# A nanobody against a ketopantoate reductase family protein

The nanobody covers a short loop and the helix that follows it on a ketopantoate reductase family protein from Sodalis. This surface offers exposed backbone, a hydrophobic patch, a histidine and several glutamates.

Target sequence: MPSITTALWEKWILLSSLGGITCLMRGTIGQVAAAPGGEAFAHALIEEVASVAEAGGYRRRDEVIAETTSLLTQ

Starting nanobody: EVKLVESGGGLVQPGGSLRLSCAASGSISSFMAMGWYRQTPGKQRDLVADITRRGSIHYGDSVKGRFTISRDNTKNTVYLQMNSLKPEDTAVYYCYGVDRYGTQYWGQGTQVTVSS

This is the structural model for those sequences.
Amino acid sequence: MPSITTALWEKWILLSSLGGITCLMRGTIGQVAAAPGGEAFAHALIEEVASVAEAGGYRRRDEVIAETTSLLTQ
Amino acid sequence: EVKLVESGGGLVQPGGSLRLSCAASGSISSFMAMGWYRQTPGKQRDLVADITRRGSIHYGDSVKGRFTISRDNTKNTVYLQMNSLKPEDTAVYYCYGVDRYGTQYWGQGTQVTVSS
Repeated sequence: MPSITTALWEKWILLSSLGGITCLMRGTIGQVAAAPGGEAFAHALIEEVASVAEAGGYRRRDEVIAETTSLLTQ
Repeated sequence: EVKLVESGGGLVQPGGSLRLSCAASGSISSFMAMGWYRQTPGKQRDLVADITRRGSIHYGDSVKGRFTISRDNTKNTVYLQMNSLKPEDTAVYYCYGVDRYGTQYWGQGTQVTVSS
């Protein structure tokens, strides 16, 4: 089981990435993922959000980042 | 405004290789991601590969293990090395970039044809 702090960072990564992708691309996650270029943008934004969490002390769990990426590109 | 120009497409036999290049008219450091999409007639453009600003790389499932994306920031150029080409890889290949505001940039496309 991850620590409370780790779990909170991972929820924050998911929610911040979701909000950023949908807001900047002006669509639901499904619309963005289906649109040309949406996947590449989502990949990049998730990495930027994860980097903010890492600057705050989060130790990245690659499996969780991969799961978040899969969830936000479908 | 940055413009993207592809080169390196052509006709190749199955099992062959091609290397695509995408030159940007300005700095690519402002892009959050760059990469390659491809399109066959009647279908939407599909992700082939992208490389993010921080260096993470993602491939479409059908090309993983056969294609390699790379970037040279000093030349403002992104490359796609395509090995073990199959007829299914026949498509127009588009260079792609997106900046931090979500603005998308597309090249004109280069034809890749894999046929005996």

Numbering is sequential along each chain, with no antibody scheme, and residues belong to the binder unless marked as the target's. All structures and changes in binding here are computed, not measured. Each round makes replacements in the parent, the best design so far.

## Round 1: D50F, V98Y, R100N

In CDR2, D50 lies against target A40 and hydrogen-bonds to target H43. In CDR3, V98 meets target F41 and R100 grazes target L24. What's the likely effect of these replacements?

Likely a loss in binding, so the parent stays. Y98 adds hydrogen bonds to the target backbone at P36, G37 and G38, but F50 loses the bond to target H43. Giving up the small, acidic aspartate may outweigh the gains.

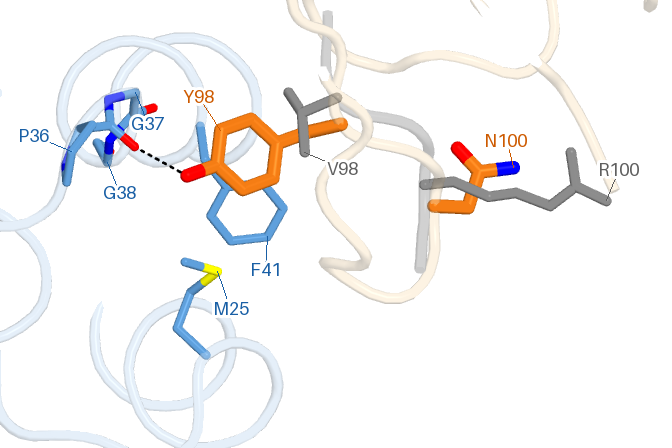
V98Y and R100N, with old side chains gray, new ones orange, and target M25, P36, G37, G38 and F41 blue. Dashes in these pictures mark polar contacts in a single prediction; the description keeps to bonds found in a majority of the models.

## Round 2: H58A, Q104F

H58 in CDR2 rests against target H43, and Q104 in CDR3 skims target M25, P36 and G37. Does the nanobody bind better with H58A and Q104F?

No, it is predicted to bind far worse. No reliable complex emerges, so contacts cannot show which replacement is responsible.

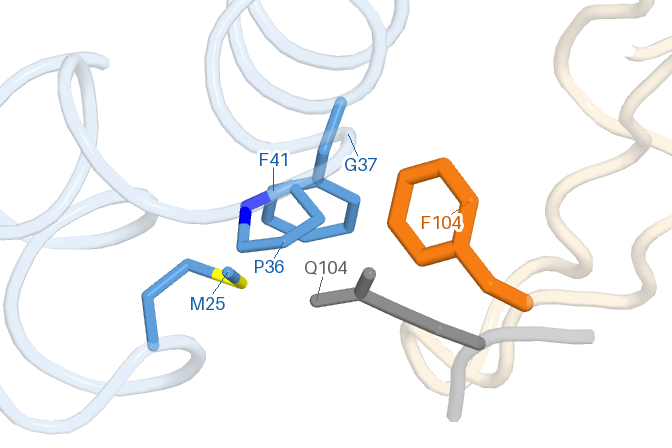
Q104F beside target M25, P36, G37 and F41.

## Round 3: M32I, M34V, T52G

In CDR1, M32 contacts target A44 and L45, while M34 has no steady partner on the target. T52 in CDR2 meets target H43 and A44. What's the verdict on these replacements?

Favourable: predicted binding improves, and all three carry forward. I32 contacts target F41, A44 and E48, while V34 and G52 make no lasting contact and S56 loses its hydrogen bond to target E47. Branched isoleucine may suit the hydrophobic patch, though its contribution is not isolated.

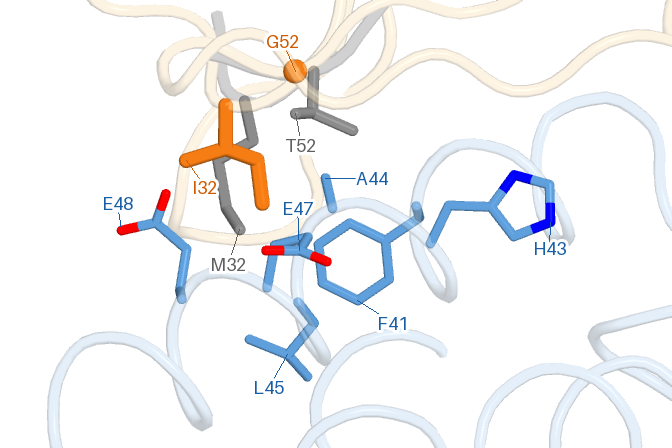
M32I and T52G beside target F41, H43, A44, L45, E47 and E48.

## Round 4: A33G, D99T

A33 in CDR1 brushes target A40 and A44, and D99 in CDR3 brushes target F41. What's the likely effect of A33G and D99T?

Likely a gain in binding, and this design becomes the parent. G33 and T99 remain marginal contacts, but I32 now also reaches target L45. Removing a methyl group may let CDR1 settle closer, and removing a charge near a phenylalanine may also help.

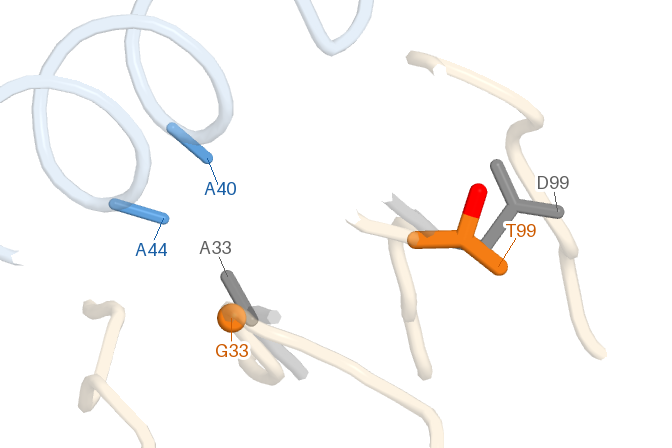
A33G and D99T with target A40 and A44.

## Round 5: I32M, V34M, T99D

I32 covers target F41, A44, L45 and E48, V34 makes no steady contact, and T99 grazes target F41. Does restoring the three starting residues improve binding?

No, modelled binding is worse. M32 reaches the same four residues and D99 loses only a faint contact, so the contacts explain little.

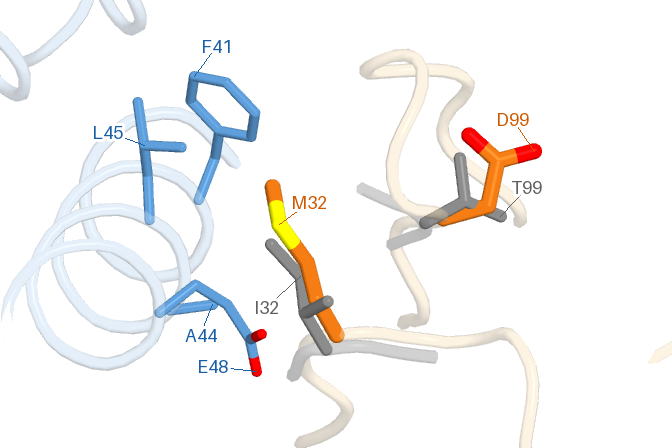
I32M and T99D with target F41, A44, L45 and E48.

## Round 6: I32M, H58N

I32 sits on the target's hydrophobic patch, and H58 against target H43. What's the verdict on I32M with H58N?

Unfavourable, with much weaker predicted binding. Both new residues keep the old partners. The drop exceeds that of round 5, which also includes I32M, hinting that asparagine cannot stand in for the histidine ring.

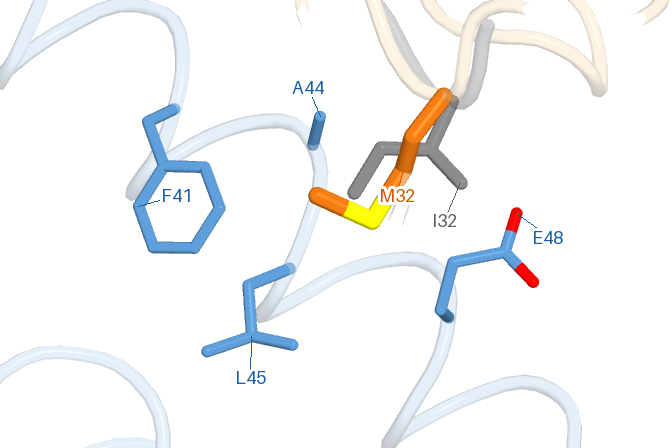
I32M against target F41, A44, L45 and E48.

## Round 7: R53N, S56N

In CDR2, R53 forms a salt bridge with target E48, and S56 touches target E47. What's the likely effect of asparagine at both positions?

Likely no real change, and the parent stays. N53 gives up the bridge, while N56 still touches target E47, now joined by R54. The bridge may be dispensable because R54 also pairs with target E48.

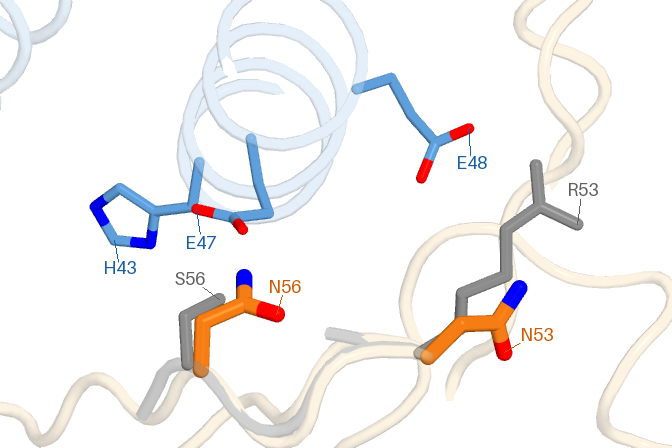
R53N and S56N near target H43, E47 and E48.

## Round 8: G33A, D50Y

G33 skims target A44, while D50 contacts target A40 and hydrogen-bonds to target H43. Does the nanobody bind better with G33A and D50Y?

No, far worse by prediction. Y50 keeps both interactions, but framework Y37 loses its hydrogen bond to the backbone of target A40, and contacts with target E39 and E47 disappear. The added bulk may push the binder out of position.

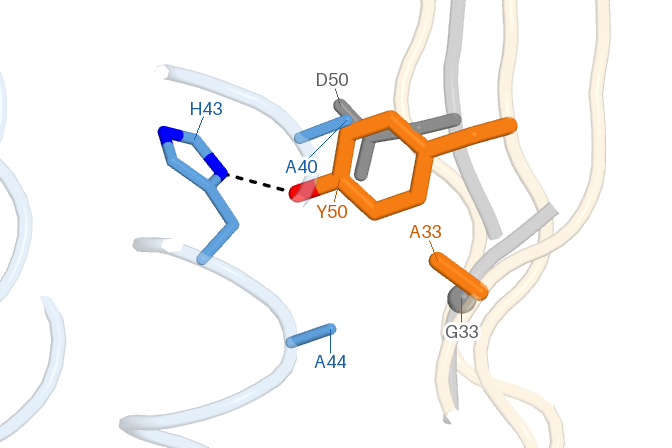
D50Y and G33A beside target A40, H43 and A44.

## Round 9: R54K, Y101R

R54 in CDR2 forms a salt bridge with target E48 and a hydrogen bond with target S51. Y101 in CDR3 grazes target L24. What's the verdict on R54K and Y101R?

Neutral. Predicted binding is about the same, and neither is kept. K54 touches target S51 but loses both polar links, and R101 stays peripheral. R53 may compensate by still pairing with target E48.

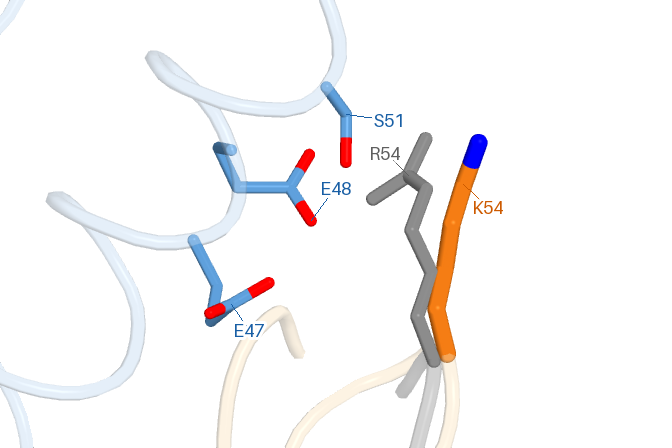
R54K near target E47, E48 and S51.

## Round 10: I32F, D50S

I32 covers the patch around target A44, and D50 bonds to target H43. What's the likely effect of I32F and D50S?

Likely a large loss in binding. The nanobody cannot be placed with confidence. Phenylalanine may fit the patch poorly, and serine lacks aspartate's charge, but both explanations are conjecture.

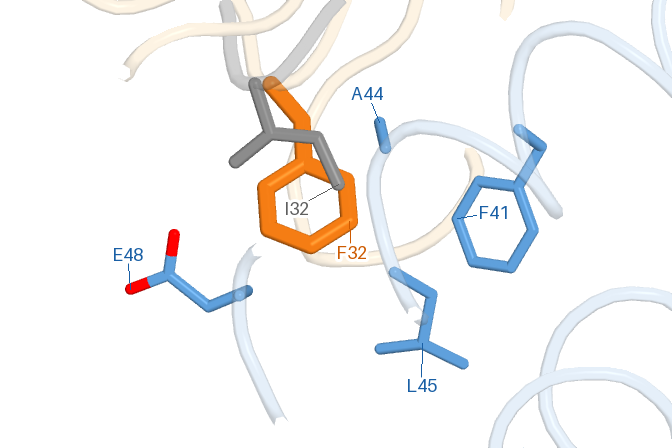
I32F with target F41, A44, L45 and E48.

## Round 11: I32M, G33A, S56T

I32 spans the hydrophobic patch, G33 skims target A44, and S56 meets target E47. Does the nanobody bind better with these replacements?

No, computed binding is worse. Contacts hardly change, with A33 adding only a light touch on target A40. Undoing two replacements from rounds 3 and 4 may subtly impair the fit of CDR1.

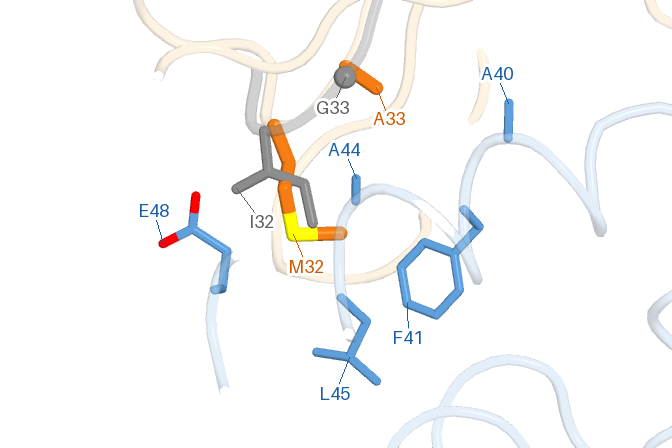
I32M and G33A beside target A40, F41, A44, L45 and E48.

## Round 12: I32G, H58K

I32 contacts target F41, A44, L45 and E48, and H58 leans on target H43. What's the verdict on I32G and H58K?

Unfavourable, with far weaker binding expected and no dependable pose. Glycine removes a hydrophobic side chain and lysine replaces a ring with a flexible charge, so two supports may fail together.

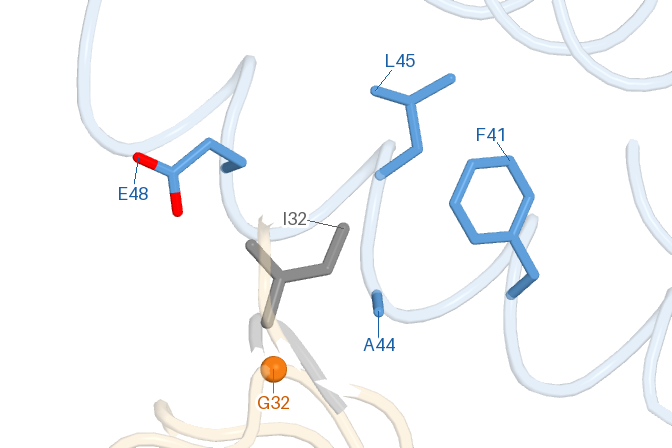
I32G with target F41, A44, L45 and E48.

## Round 13: I32H, Q104I

I32 lies on the target helix, while Q104 lightly touches target M25, P36, G37 and G38. What's the likely effect of I32H and Q104I?

Likely a steep loss in binding. The modelled complex is too uncertain to read. Polar histidine may suit the hydrophobic patch poorly, although Q104I could also contribute.

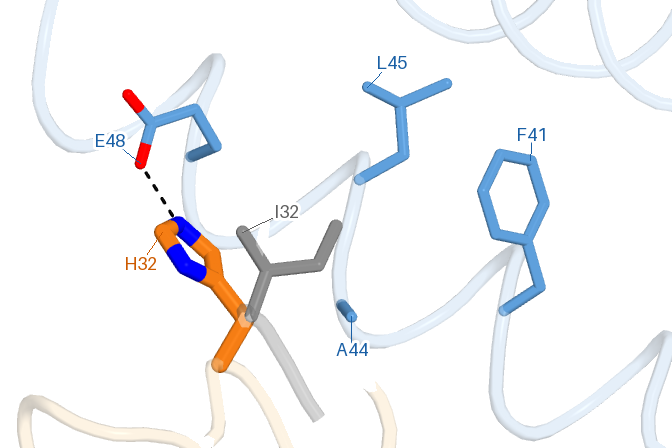
I32H with target F41, A44, L45 and E48.

## Round 14: R53K, Y96I

R53 pairs with target E48. Y96 in CDR3 lies against target G37 and A40, hydrogen-bonding to the glycine's backbone. Does binding improve with R53K and Y96I?

No, it is predicted to worsen. K53 only grazes target E48, and I96 only grazes target G37. Since round 7 tolerates losing the R53 bridge, the missing tyrosine is the likelier cause.

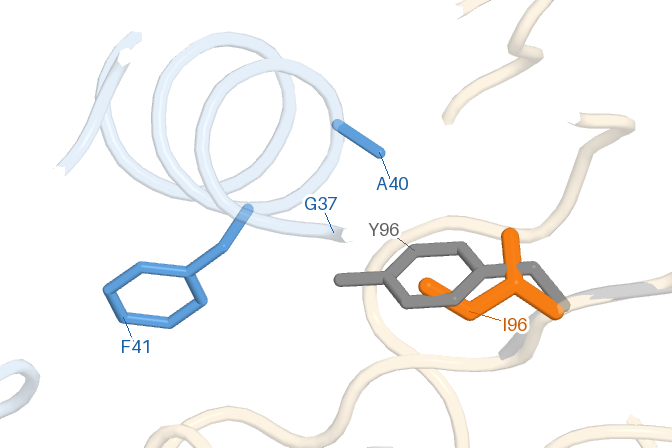
Y96I beside target G37, A40 and F41.

## Round 15: I32F, T99G, Y101R

I32 covers the hydrophobic patch, while T99 and Y101 brush target F41 and L24, respectively. What's the verdict on these replacements?

Unfavourable: predicted binding falls sharply. F32 keeps target A44 and E48 but loses target F41 and L45, and G99 makes no steady contact. Y101R appears tolerated in round 9, which points toward a poorly fitting ring or a loosened CDR3.

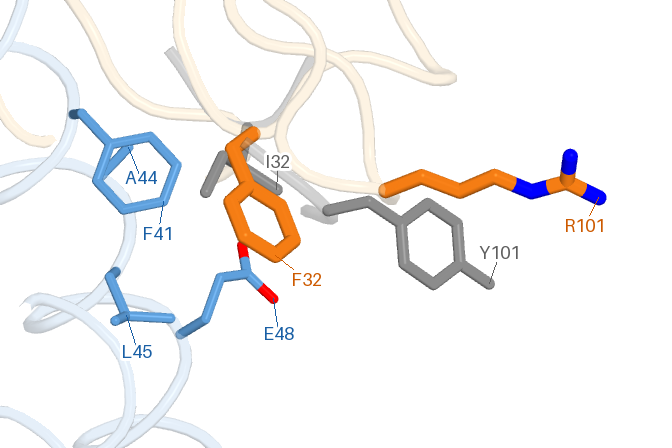
I32F and Y101R with target F41, A44, L45 and E48.

## Round 16: R53E, S56R, V98W

R53, S56 and V98 meet target E48, E47 and F41, respectively. What's the likely effect of R53E, S56R and V98W?

Likely a large loss in binding, with no trustworthy pose to inspect. E53 may repel target E48, and the two larger side chains may crowd the interface.

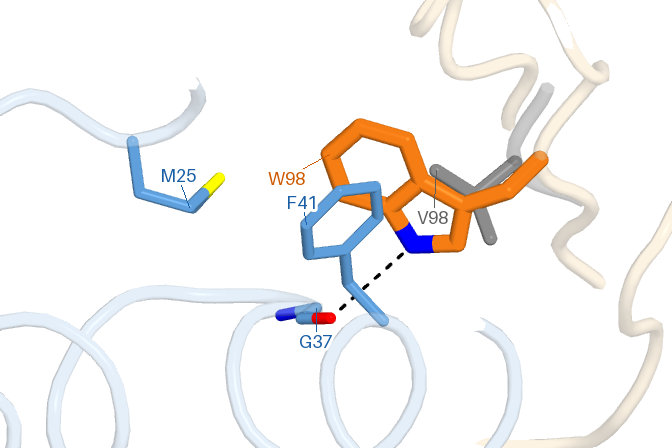
V98W with target M25, G37 and F41.

## Round 17: S56L, Y96R

S56 touches target E47, and Y96 contacts target G37 and A40. Does the nanobody bind better with S56L and Y96R?

No, predicted binding is far worse, and the placement is uncertain. As in round 14, losing the tyrosine's ring and hydroxyl may matter, though leucine beside a target glutamate could add to the cost.

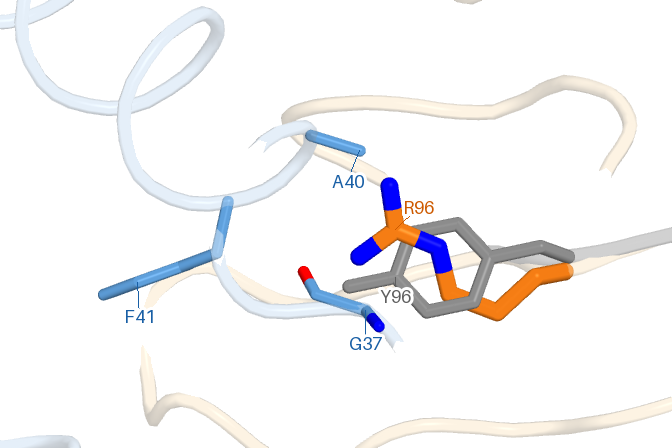
Y96R, with the variant laid onto the parent's pose, beside target G37, A40 and F41.

## What the target wants from a binder

The best design comes from round 4 and carries M32I, A33G, M34V, T52G and D99T. It is predicted to bind far better than the start, with moderate confidence in its interface.

Final nanobody: EVKLVESGGGLVQPGGSLRLSCAASGSISSFIGVGWYRQTPGKQRDLVADIGRRGSIHYGDSVKGRFTISRDNTKNTVYLQMNSLKPEDTAVYYCYGVTRYGTQYWGQGTQVTVSS

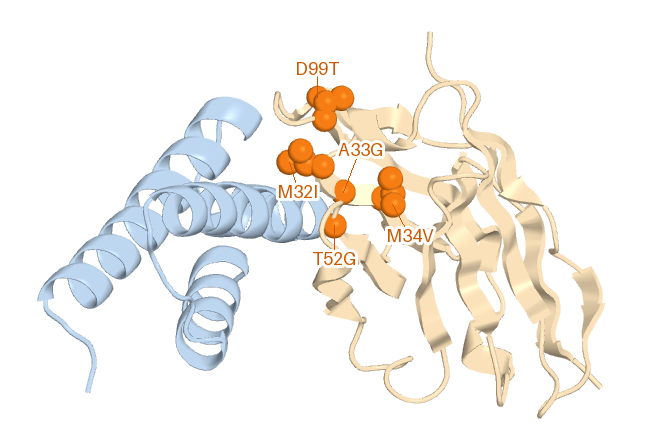
The final complex, with the target pale blue, the binder pale orange, and side chains that differ from the start as orange spheres.

On the patch formed by target F41, A44 and L45, the predictions favour compact, branched hydrophobic side chains, I32 and V98, with glycine at position 33. At target H43, they favour the small acid D50 and the ring of H58. Around target P36, G37 and A40, aromatic Y37, Y96 and W106 carry the interface, with both tyrosines bonding to backbone. Near target E48, R53 and R54 supply positive charge, and either salt bridge appears expendable while the other arginine remains.

Designs that replace I32, D50, H58, Y96, V98 or Q104 all fare worse in prediction, although no replacement is tested alone. The predictions favour keeping these residues and avoiding aromatic bulk at positions 32, 50 and 98, even where it adds contacts.